A nanobody against the ChsH2 OB-fold domain

The starting nanobody sat with its CDR3 along a strand of the target, a ChsH2 C-terminal OB-fold domain-containing protein from Mycobacteriales.

Target: MTQAVFGSADLLPIPITTDHDSAPFWAGCAQRKLLVALQADGTPVHPPVLVGTEDGPVRWVEAAGTATLHTWTVVRHPVDPAFPAPYAVVLVALTDFPSVRFLGTLDAETELEAGMPMRVRWEERSGVTIPQWEPDR

Starting nanobody: QVKLQESGGGLVQPGGSLRLSCASSVPISRAASIGWYRQAPGKQRELVAGITLEGSTEYADSVKGRFTISRDDAKNTVFLQMNSLTTEDTAVYYCNAYIFDGSTIDNYWGQGTQVTVSS

Computed backbone of the complex, before any changes:
């Protein structure tokens, strides 16, 4: 089972960016910085639950923006006209925080291989900057 | 050095109102989000209300309709208006902010202010 992926609003026209728990992530994205929430001992919290609690994260740090491809699927039949098929849905794991995973979408014809290097690509969607992922060639 | 200072706590009767203030030593425009938390004796600290840099707000279910968070960027202050208070609102209330510090966002807490709703 994939862990919940912070910033996985690809299937929505506009991501939900209004809550206190996720606000630091979106503020980072607006500066094209991929921020990860850390507990006091350096353990990443993802999704960023417990944010603002005594046991929650104490800081958000910039990740390198590199990842490895964990798995993917190709959507070949349209389920929503706003997202015309075919396209690939990818799941990546950050290289510097491997327990932190992200979803993204790619062109269906993109050549993909498990474990391949990936890098963050910044996409603006309705005034919100969103992390996406592409092969790191 | 970022400092957050709460004020406005005190003793109030059930059904009464209080207004908490959180003053910041740095511009609150540097905060990605500012929130009010509370902690009753023997309980975990919980989010009561939050407000983002853009002005979007969030509330715990237990306070919706009774509490209002707001910000005044010119005064570097965030407020929590608390109406229709009950004894279950008795707690220490803490201001919390996620503030940019170079390439990171750091978490800052105030010292807390006591709110006591008499039974």
């Amino acid at each position: 089972m994939t862990q919940a992926v912070f910033g996985s609003a690809d299937l929505l026209p506009i991501p939900i960016t209004t809550d206190h728990d996720s606000a630091p992530f979106w503020a980072g994205c607006a500066q094209r910085k991929l921020l990860v929430a850390l507990q006091a001992d350096g353990t990443p919290v993802h999704p960023p639950v417990l944010v603002g609690t005594e046991d929650g994260p104490v800081r958000w740090v910039e990740a390198a923006g590199t990842a490895t491809l964990h798995t993917w699927t190709v959507v070949r039949h349209p389920v929503d006209p706003a997202f015309p098929a075919p396209y690939a849905v990818v799941l990546v794991a950050l290289t510097d925080f491997p327990s932190v995973r992200f979803l993204g979408t790619l062109d269906a014809e993109t050549e993909l291989e498990a474990g391949m290097p990936m890098r963050v690509r910044w996409e603006e969607r309705s005034g919100v900057t969103i992390p996406q992922w592409e092969p790191d060639r | 050095q970022v400092k957050l200072q709460e004020s406005g706590g005190g003793l109030v009767q059930p059904g009464g109102s209080l207004r908490l203030s959180c003053a910041s030593s740095v511009p609150i425009s540097r905060a990605a989000s500012i929130g009010w938390y509370r902690q009753a004796p023997g309980k975990q600290r919980e989010l009561v209300a939050g407000i983002t840099l853009e002005g979007s707000t969030e509330y715990a279910d237990s306070v919706k309709g009774r509490f209002t968070i707001s910000r005044d960027d010119a005064k570097n202050t965030v407020f929590l208006q608390m109406n229709s208070l009950t004894t279950e609102d008795t707690a220490v209330y803490y201001c919390n902010a996620y503030i940019f510090d170079g390439s990171t966002i750091d978490n800052y807490w105030g010292q807390g202010t006591q709110v006591t709703v008499s039974s």

With each chain numbered sequentially, binder Ile105 and Asn107 made backbone hydrogen bonds to target Trp60 and Val58. Binder Ser33, Tyr37, Leu47, Asn96 and Tyr98 surrounded the target's loop residue His20, while Phe100 rested on its helix at Ala27.

All structures and binding outcomes here were computed, and none was measured. Each variant was compared with the parent sequence, the best design up to that point.

1. p.Thr52Pro/p.Tyr98Lys/p.Ser103Thr/p.Asp106Ser was predicted to be strongly damaging. Binder Tyr98 had lain against target His20, Pro24 and Trp60, and lysine replaced its broad ring with a flexible, charged chain. The variant had no reliable placement, so this explanation remained an inference. The parent sequence stayed.

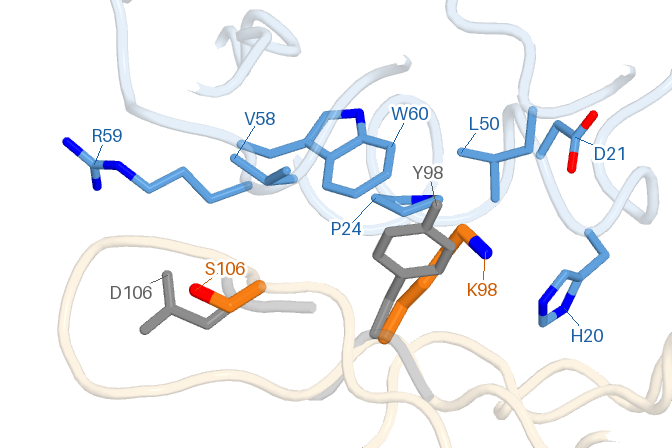
Binder p.Tyr98Lys/p.Asp106Ser near target His20, Pro24, Arg59 and Trp60, with old side chains gray, new ones orange and target residues blue. These views use one predicted model apiece and draw its polar contacts as dashes; the description keeps to bonds found in a majority of the models.

2. p.Ala32Trp/p.Ile34Tyr/p.Ser56Tyr/p.Phe100Met was computed to be highly unfavorable and was dropped. Binder Ala32 had only grazed target Ala23, Pro24 and Ala27. The added aromatic bulk may have crowded the interface while methionine removed the ring on target Ala27, but the modelled complex was too uncertain to tell.

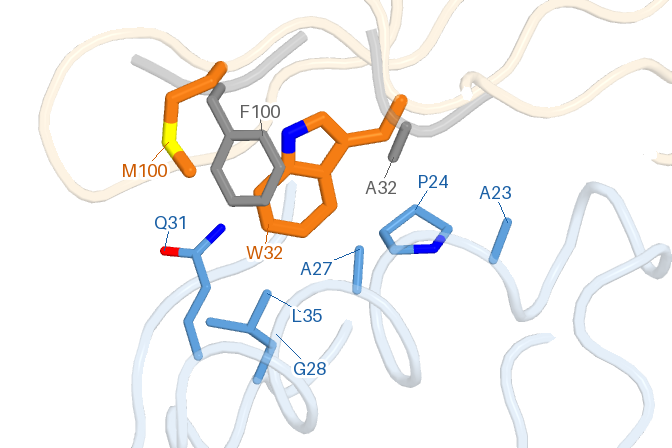
Binder p.Ala32Trp/p.Phe100Met near target Ala23, Pro24 and Ala27.

3. p.Ser33Gln/p.Tyr98Phe/p.Ile105Leu/p.Asn107Asp was predicted to destabilize the complex severely. Binder Ser33 had hydrogen-bonded to target His20, and Asn107 to the backbone of target Pro57. Glutamine might have been too long, and aspartate lacked the amide donor. No dependable arrangement emerged, and the parent sequence was retained.

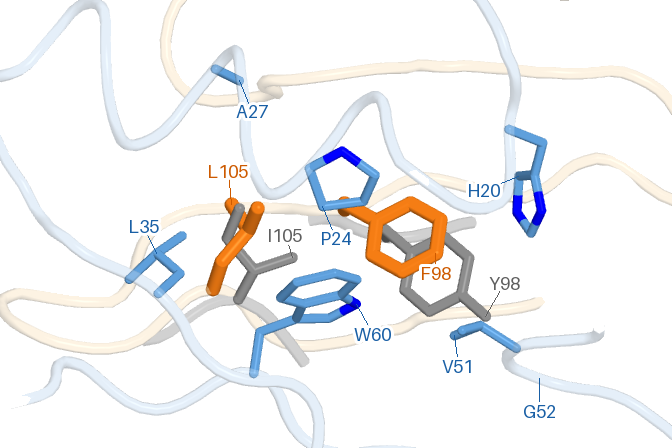
Binder p.Ile105Leu/p.Tyr98Phe near target His20, Pro24, Leu35 and Trp60.

4. p.Ala32Phe/p.Ile34Gln/p.Thr52Asp/p.Ser103Gly was predicted to be very damaging and was set aside. Aspartate put a charge where binder Thr52 had met target Thr18, and phenylalanine added bulk beside the target helix. Either could have hurt, though the variant's position was unresolved.

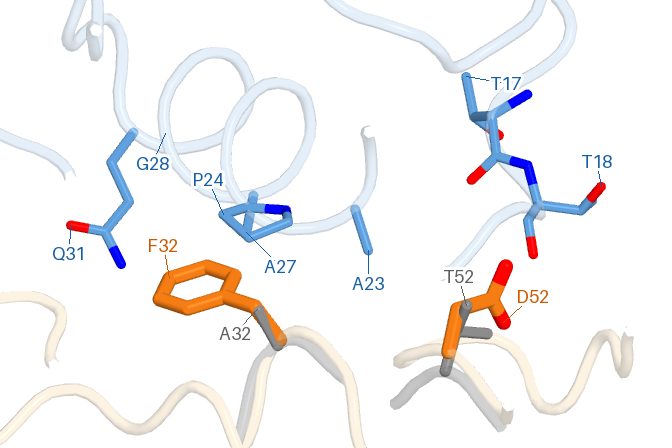
Binder p.Ala32Phe/p.Thr52Asp, laid onto the parent's pose, near target Thr18, Ala23 and Pro24.

5. For p.Glu58Tyr/p.Tyr98Leu/p.Thr104Ser/p.Asn107Glu, the computed outcome was strongly unfavorable. Binder Glu58 had hydrogen-bonded to the backbone of target His20, and Thr104 had touched target Val61. Both side chains changed along with the Tyr98 ring and Asn107 amide, leaving no credible complex and no single culprit. Nothing was carried forward.

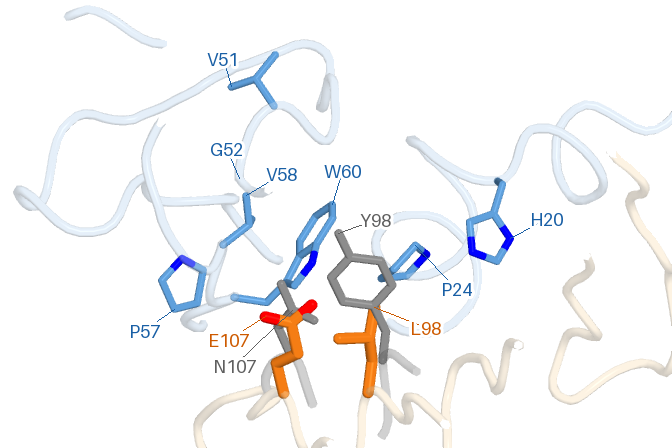
Binder p.Tyr98Leu/p.Asn107Glu near target His20, Pro57, Val58 and Trp60.

6. p.Thr52Ile/p.Ser56Arg was predicted to destabilize the complex and was discarded. Both original binder residues had leaned on target Thr18. Larger side chains may have fitted that polar loop poorly, although the variant could not be placed with confidence.

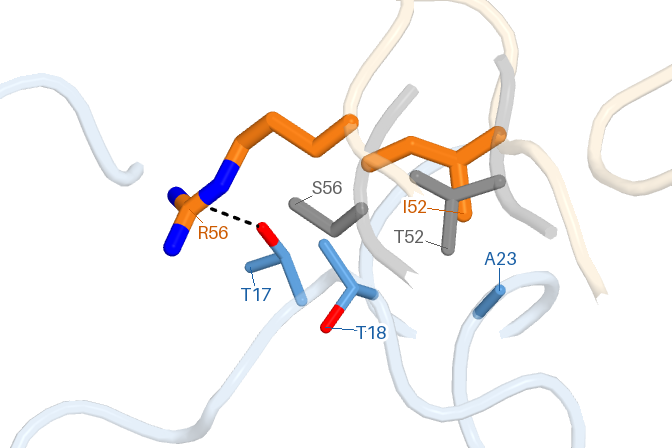
Binder p.Ser56Arg/p.Thr52Ile near target Thr17 and Thr18.

7. p.Gly102Arg/p.Ser103Leu was computed to be unfavorable, so the parent sequence stood. Both binder positions had only brushed target Lys33. With the new geometry uncertain, repulsion between arginine and that lysine, or a less flexible CDR3 turn, were only possibilities.

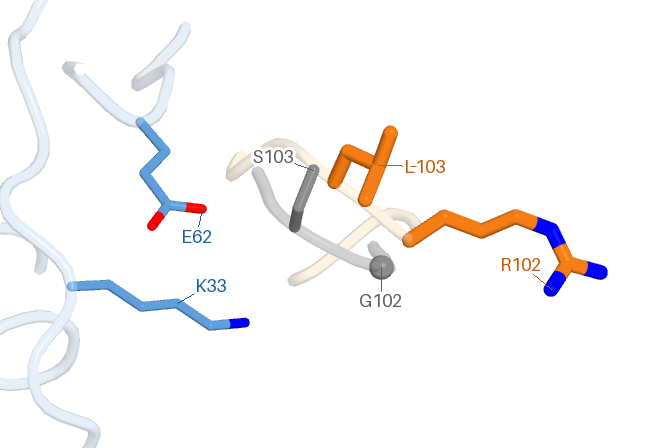
Binder p.Ser103Leu/p.Gly102Arg near target Lys33 and Glu62.

8. p.Tyr98Glu/p.Ile105Phe was predicted to be severely damaging and was not kept. Both original binder residues had covered target Pro24 and Trp60, with Ile105 also reaching Leu35. A carboxylate and a bulkier ring plausibly suited this hydrophobic patch badly, and no convincing fit was found.

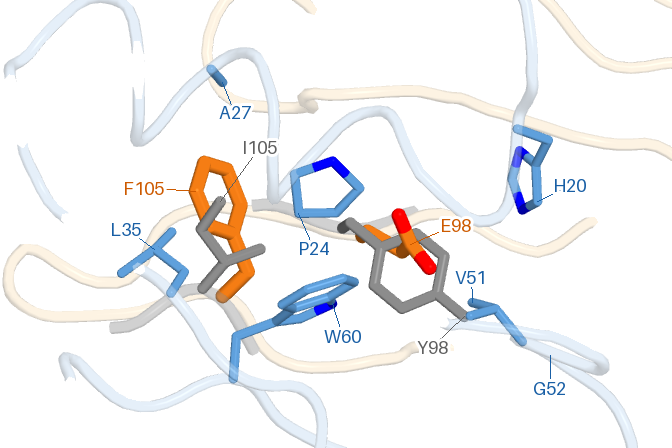
Binder p.Ile105Phe/p.Tyr98Glu near target Pro24, Leu35 and Trp60.

9. p.Gly35Glu/p.Ser103Thr was predicted to destabilize the complex greatly and was rejected. Binder Gly35 had made only glancing contact with target His20, but its lack of a side chain may have left room for the histidine. The complex was unresolved, and the mutation near target Lys33 could also have contributed.

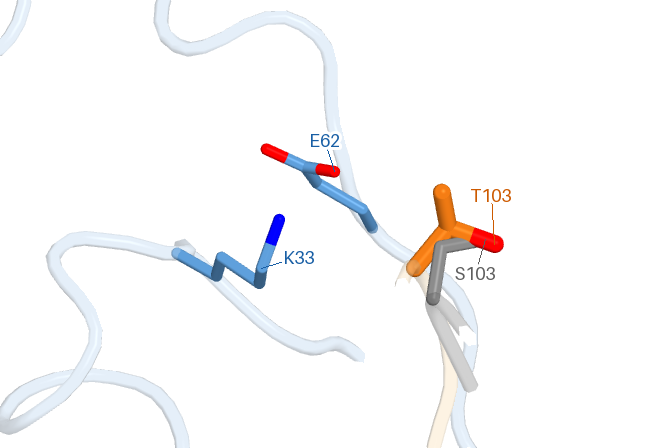
Binder p.Ser103Thr near target Lys33 and Glu62.

10. p.Gly35Tyr/p.Ile105Phe was computed to be very unfavorable, leaving the parent sequence in place. It put large rings beside target His20 and at the patch around target Leu35. Crowding was a reasonable guess, but there was no trustworthy structure to confirm it.

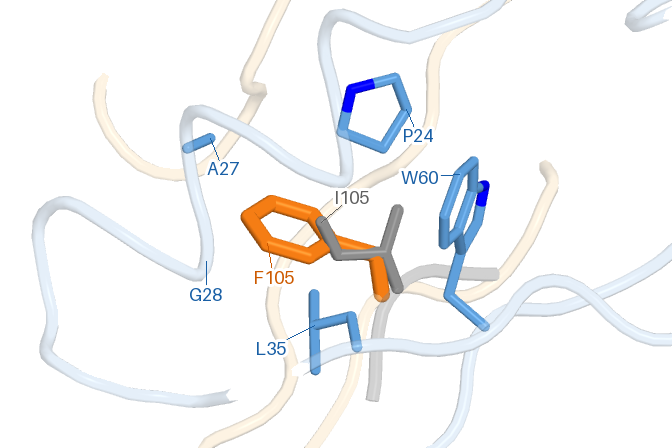
Binder p.Ile105Phe near target Pro24, Leu35 and Trp60.

11. p.Ser56Thr/p.Asn96Tyr/p.Tyr98Phe/p.Ser103Pro was predicted to be highly damaging and went no further. Binder Asn96 had hydrogen-bonded to target His20, and tyrosine was unlikely to reproduce that short reach. Proline could also have distorted CDR3. The nanobody's orientation was left in doubt.

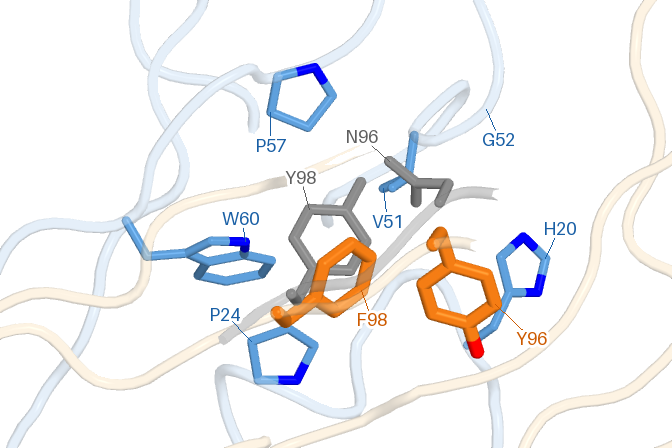
Binder p.Tyr98Phe/p.Asn96Tyr near target His20, Pro24 and Trp60.

12. p.Thr52Ser/p.Phe100Tyr/p.Gly102Asp/p.Asp106Thr was predicted to be tolerated, with essentially no change. Binder Ser52 lost its hold on target Thr18, Asp102 made no lasting contact, and Thr106 stayed marginal. Tyr100 only skimmed target Ala27 and Gln31, while binder Tyr37 gained contact with target Val51. Small losses and gains perhaps cancelled, and the parent sequence remained.

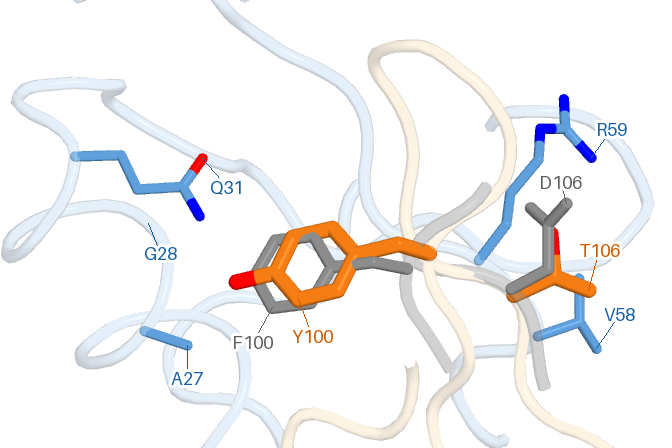
Binder p.Phe100Tyr/p.Asp106Thr near target Ala27, Gln31, Val58 and Arg59.

13. p.Gly35Leu/p.Tyr98Lys/p.Phe100Tyr/p.Ile105Leu was predicted to destabilize the complex sharply and was abandoned. Binder Tyr100 had appeared in a tolerated variant, so suspicion fell on the other mutations, around target His20, Pro24 and Trp60. Without a reliable model, their effects could not be separated.

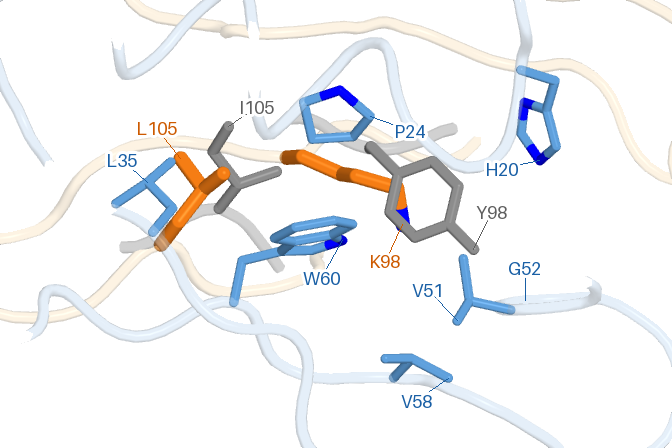
Binder p.Ile105Leu/p.Tyr98Lys near target His20, Pro24 and Trp60.

14. p.Ala32Val/p.Ser33Thr/p.Ser56Thr/p.Ile105Leu was computed to be deeply unfavorable and was not adopted. Each mutation was chemically modest, yet the placement became uncertain. Extra branching beside target His20 and the helix, or a reshaped side chain against target Leu35, may have disturbed a close fit.

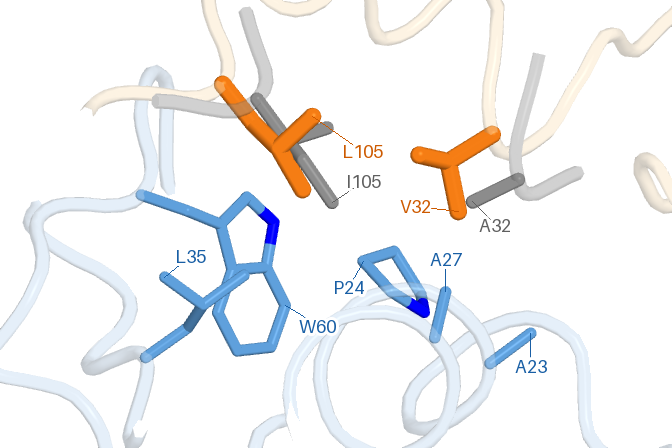
Binder p.Ile105Leu/p.Ala32Val near target Ala23, Pro24, Leu35 and Trp60.

15. p.Glu58Asn/p.Phe100Trp was predicted to be strongly advantageous. Where binder Phe100 had rested on target Ala27 alone, tryptophan spread across Ala27, Gly28, Gln31, Lys33 and Leu35. Binder Asn58 gave up the hydrogen bond to the target His20 backbone and only grazed that loop. The broader ring was therefore the likelier source of the gain, although it was not tested alone. Both mutations entered the parent sequence.

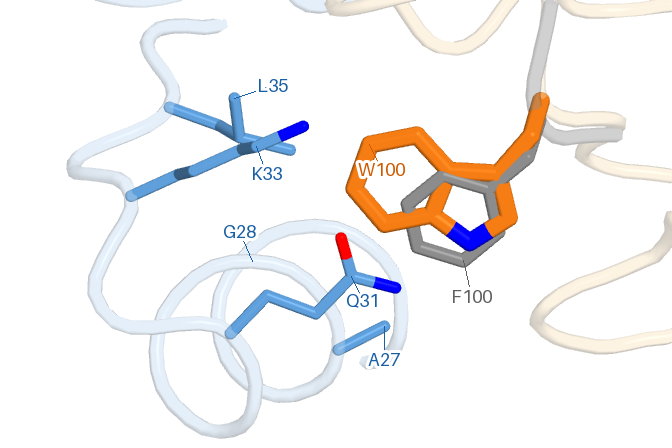
Binder p.Phe100Trp near target Ala27, Gly28, Gln31, Lys33 and Leu35.

16. p.Ile34Thr/p.Ser56Gly/p.Asn58Asp/p.Thr104Val was predicted to stabilize the complex. Binder Asp58 restored the hydrogen bond to the target His20 backbone and packed against target Asp19, despite their like charges. Val104 kept the contact with target Val61, now with a wholly nonpolar side chain. Thr34 still just brushed target His20, and Gly56 came lightly against target Thr18. The hydrogen bond and the valine may both have helped, and the whole set was carried forward.

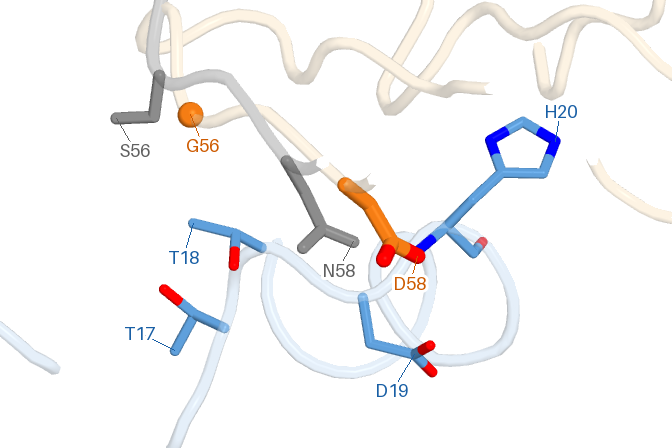
Binder p.Asn58Asp/p.Ser56Gly near target Thr18, Asp19 and His20.

17. p.Gly102Asp/p.Ile105Leu was computed to be strongly unfavorable. Binder Leu105 kept isoleucine's contacts, and Asp102 merely grazed target Lys33, so local contacts did not explain the result. Elsewhere, binder Tyr37 gained target Val51, but Ser33 lost its packing on target His20, Thr52 left target Thr18, and Asn107 lost its hydrogen bond to target Pro57. That suggested a wider shift in seating, and the parent sequence was kept.

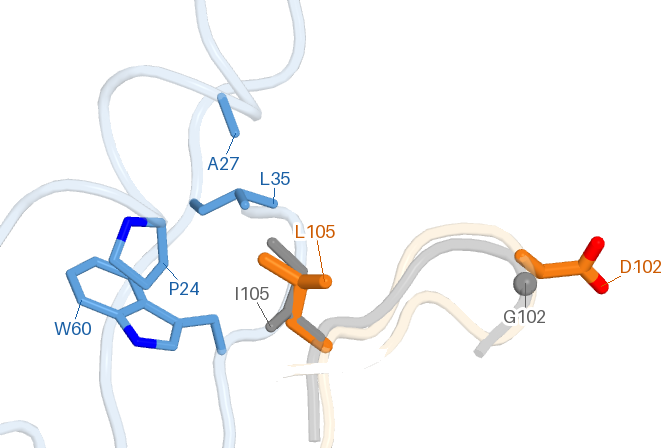
Binder p.Ile105Leu/p.Gly102Asp with target Pro24, Leu35 and Trp60.

18. p.Gly56Ser/p.Trp100Phe was predicted to be heavily damaging and was not retained. Binder Ser56 regained packing against target Thr18, but phenylalanine shrank the footprint of position 100 back to target Ala27. This mirrored variant 15 and strengthened the inference that tryptophan's reach mattered.

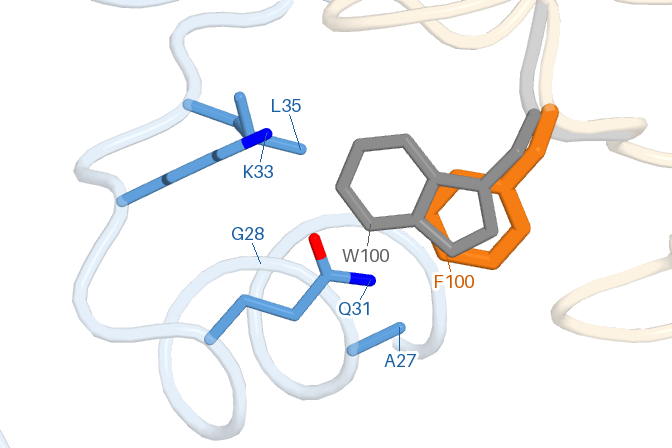
Binder p.Trp100Phe near target Ala27, Gly28, Gln31, Lys33 and Leu35.

The best design was variant 16, carrying p.Ile34Thr/p.Ser56Gly/p.Glu58Asp/p.Phe100Trp/p.Thr104Val relative to the start. It was predicted to be far more favorable than the starting nanobody, with moderate confidence in its interface.

Final nanobody: QVKLQESGGGLVQPGGSLRLSCASSVPISRAASTGWYRQAPGKQRELVAGITLEGGTDYADSVKGRFTISRDDAKNTVFLQMNSLTTEDTAVYYCNAYIWDGSVIDNYWGQGTQVTVSS

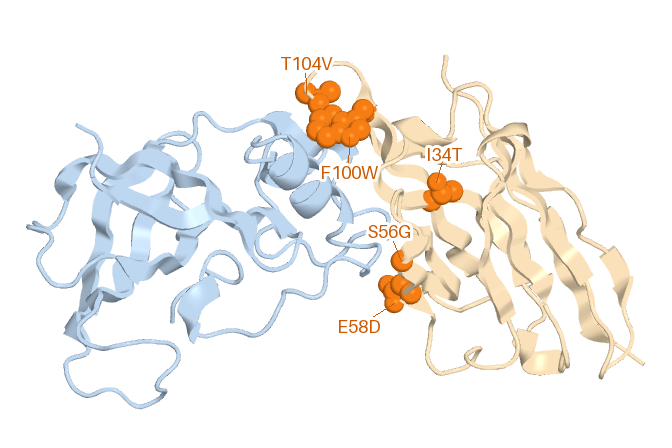
The whole final complex, with the target pale blue, the binder pale orange and side chains that differ from the start as orange spheres.

The predictions favored a broad aromatic at binder position 100, with tryptophan covering the target from Ala27 to Leu35. Along the target strand, they favored binder Ile105 against Pro24, Leu35 and Trp60, and Asn107 bonded to the backbone of Pro57 and Val58. The final model also paired binder Val104 with target Val61 and binder Asp106 with target Arg59 in a salt bridge, though neither was shown to be essential.

Around target His20, the favored arrangement had small hydrogen-bonding side chains at binder positions 33 and 96, a backbone-bonding carboxylate at 58, and walls formed by Tyr37, Leu47 and Tyr98, with Tyr37 also bonded to target Asp21. Every variant that replaced binder Gly35, Tyr98 or Ile105, even conservatively, fared much worse, although always alongside other mutations. The predictions thus argued for leaving those positions alone and avoiding extra bulk beside target His20 and Thr18.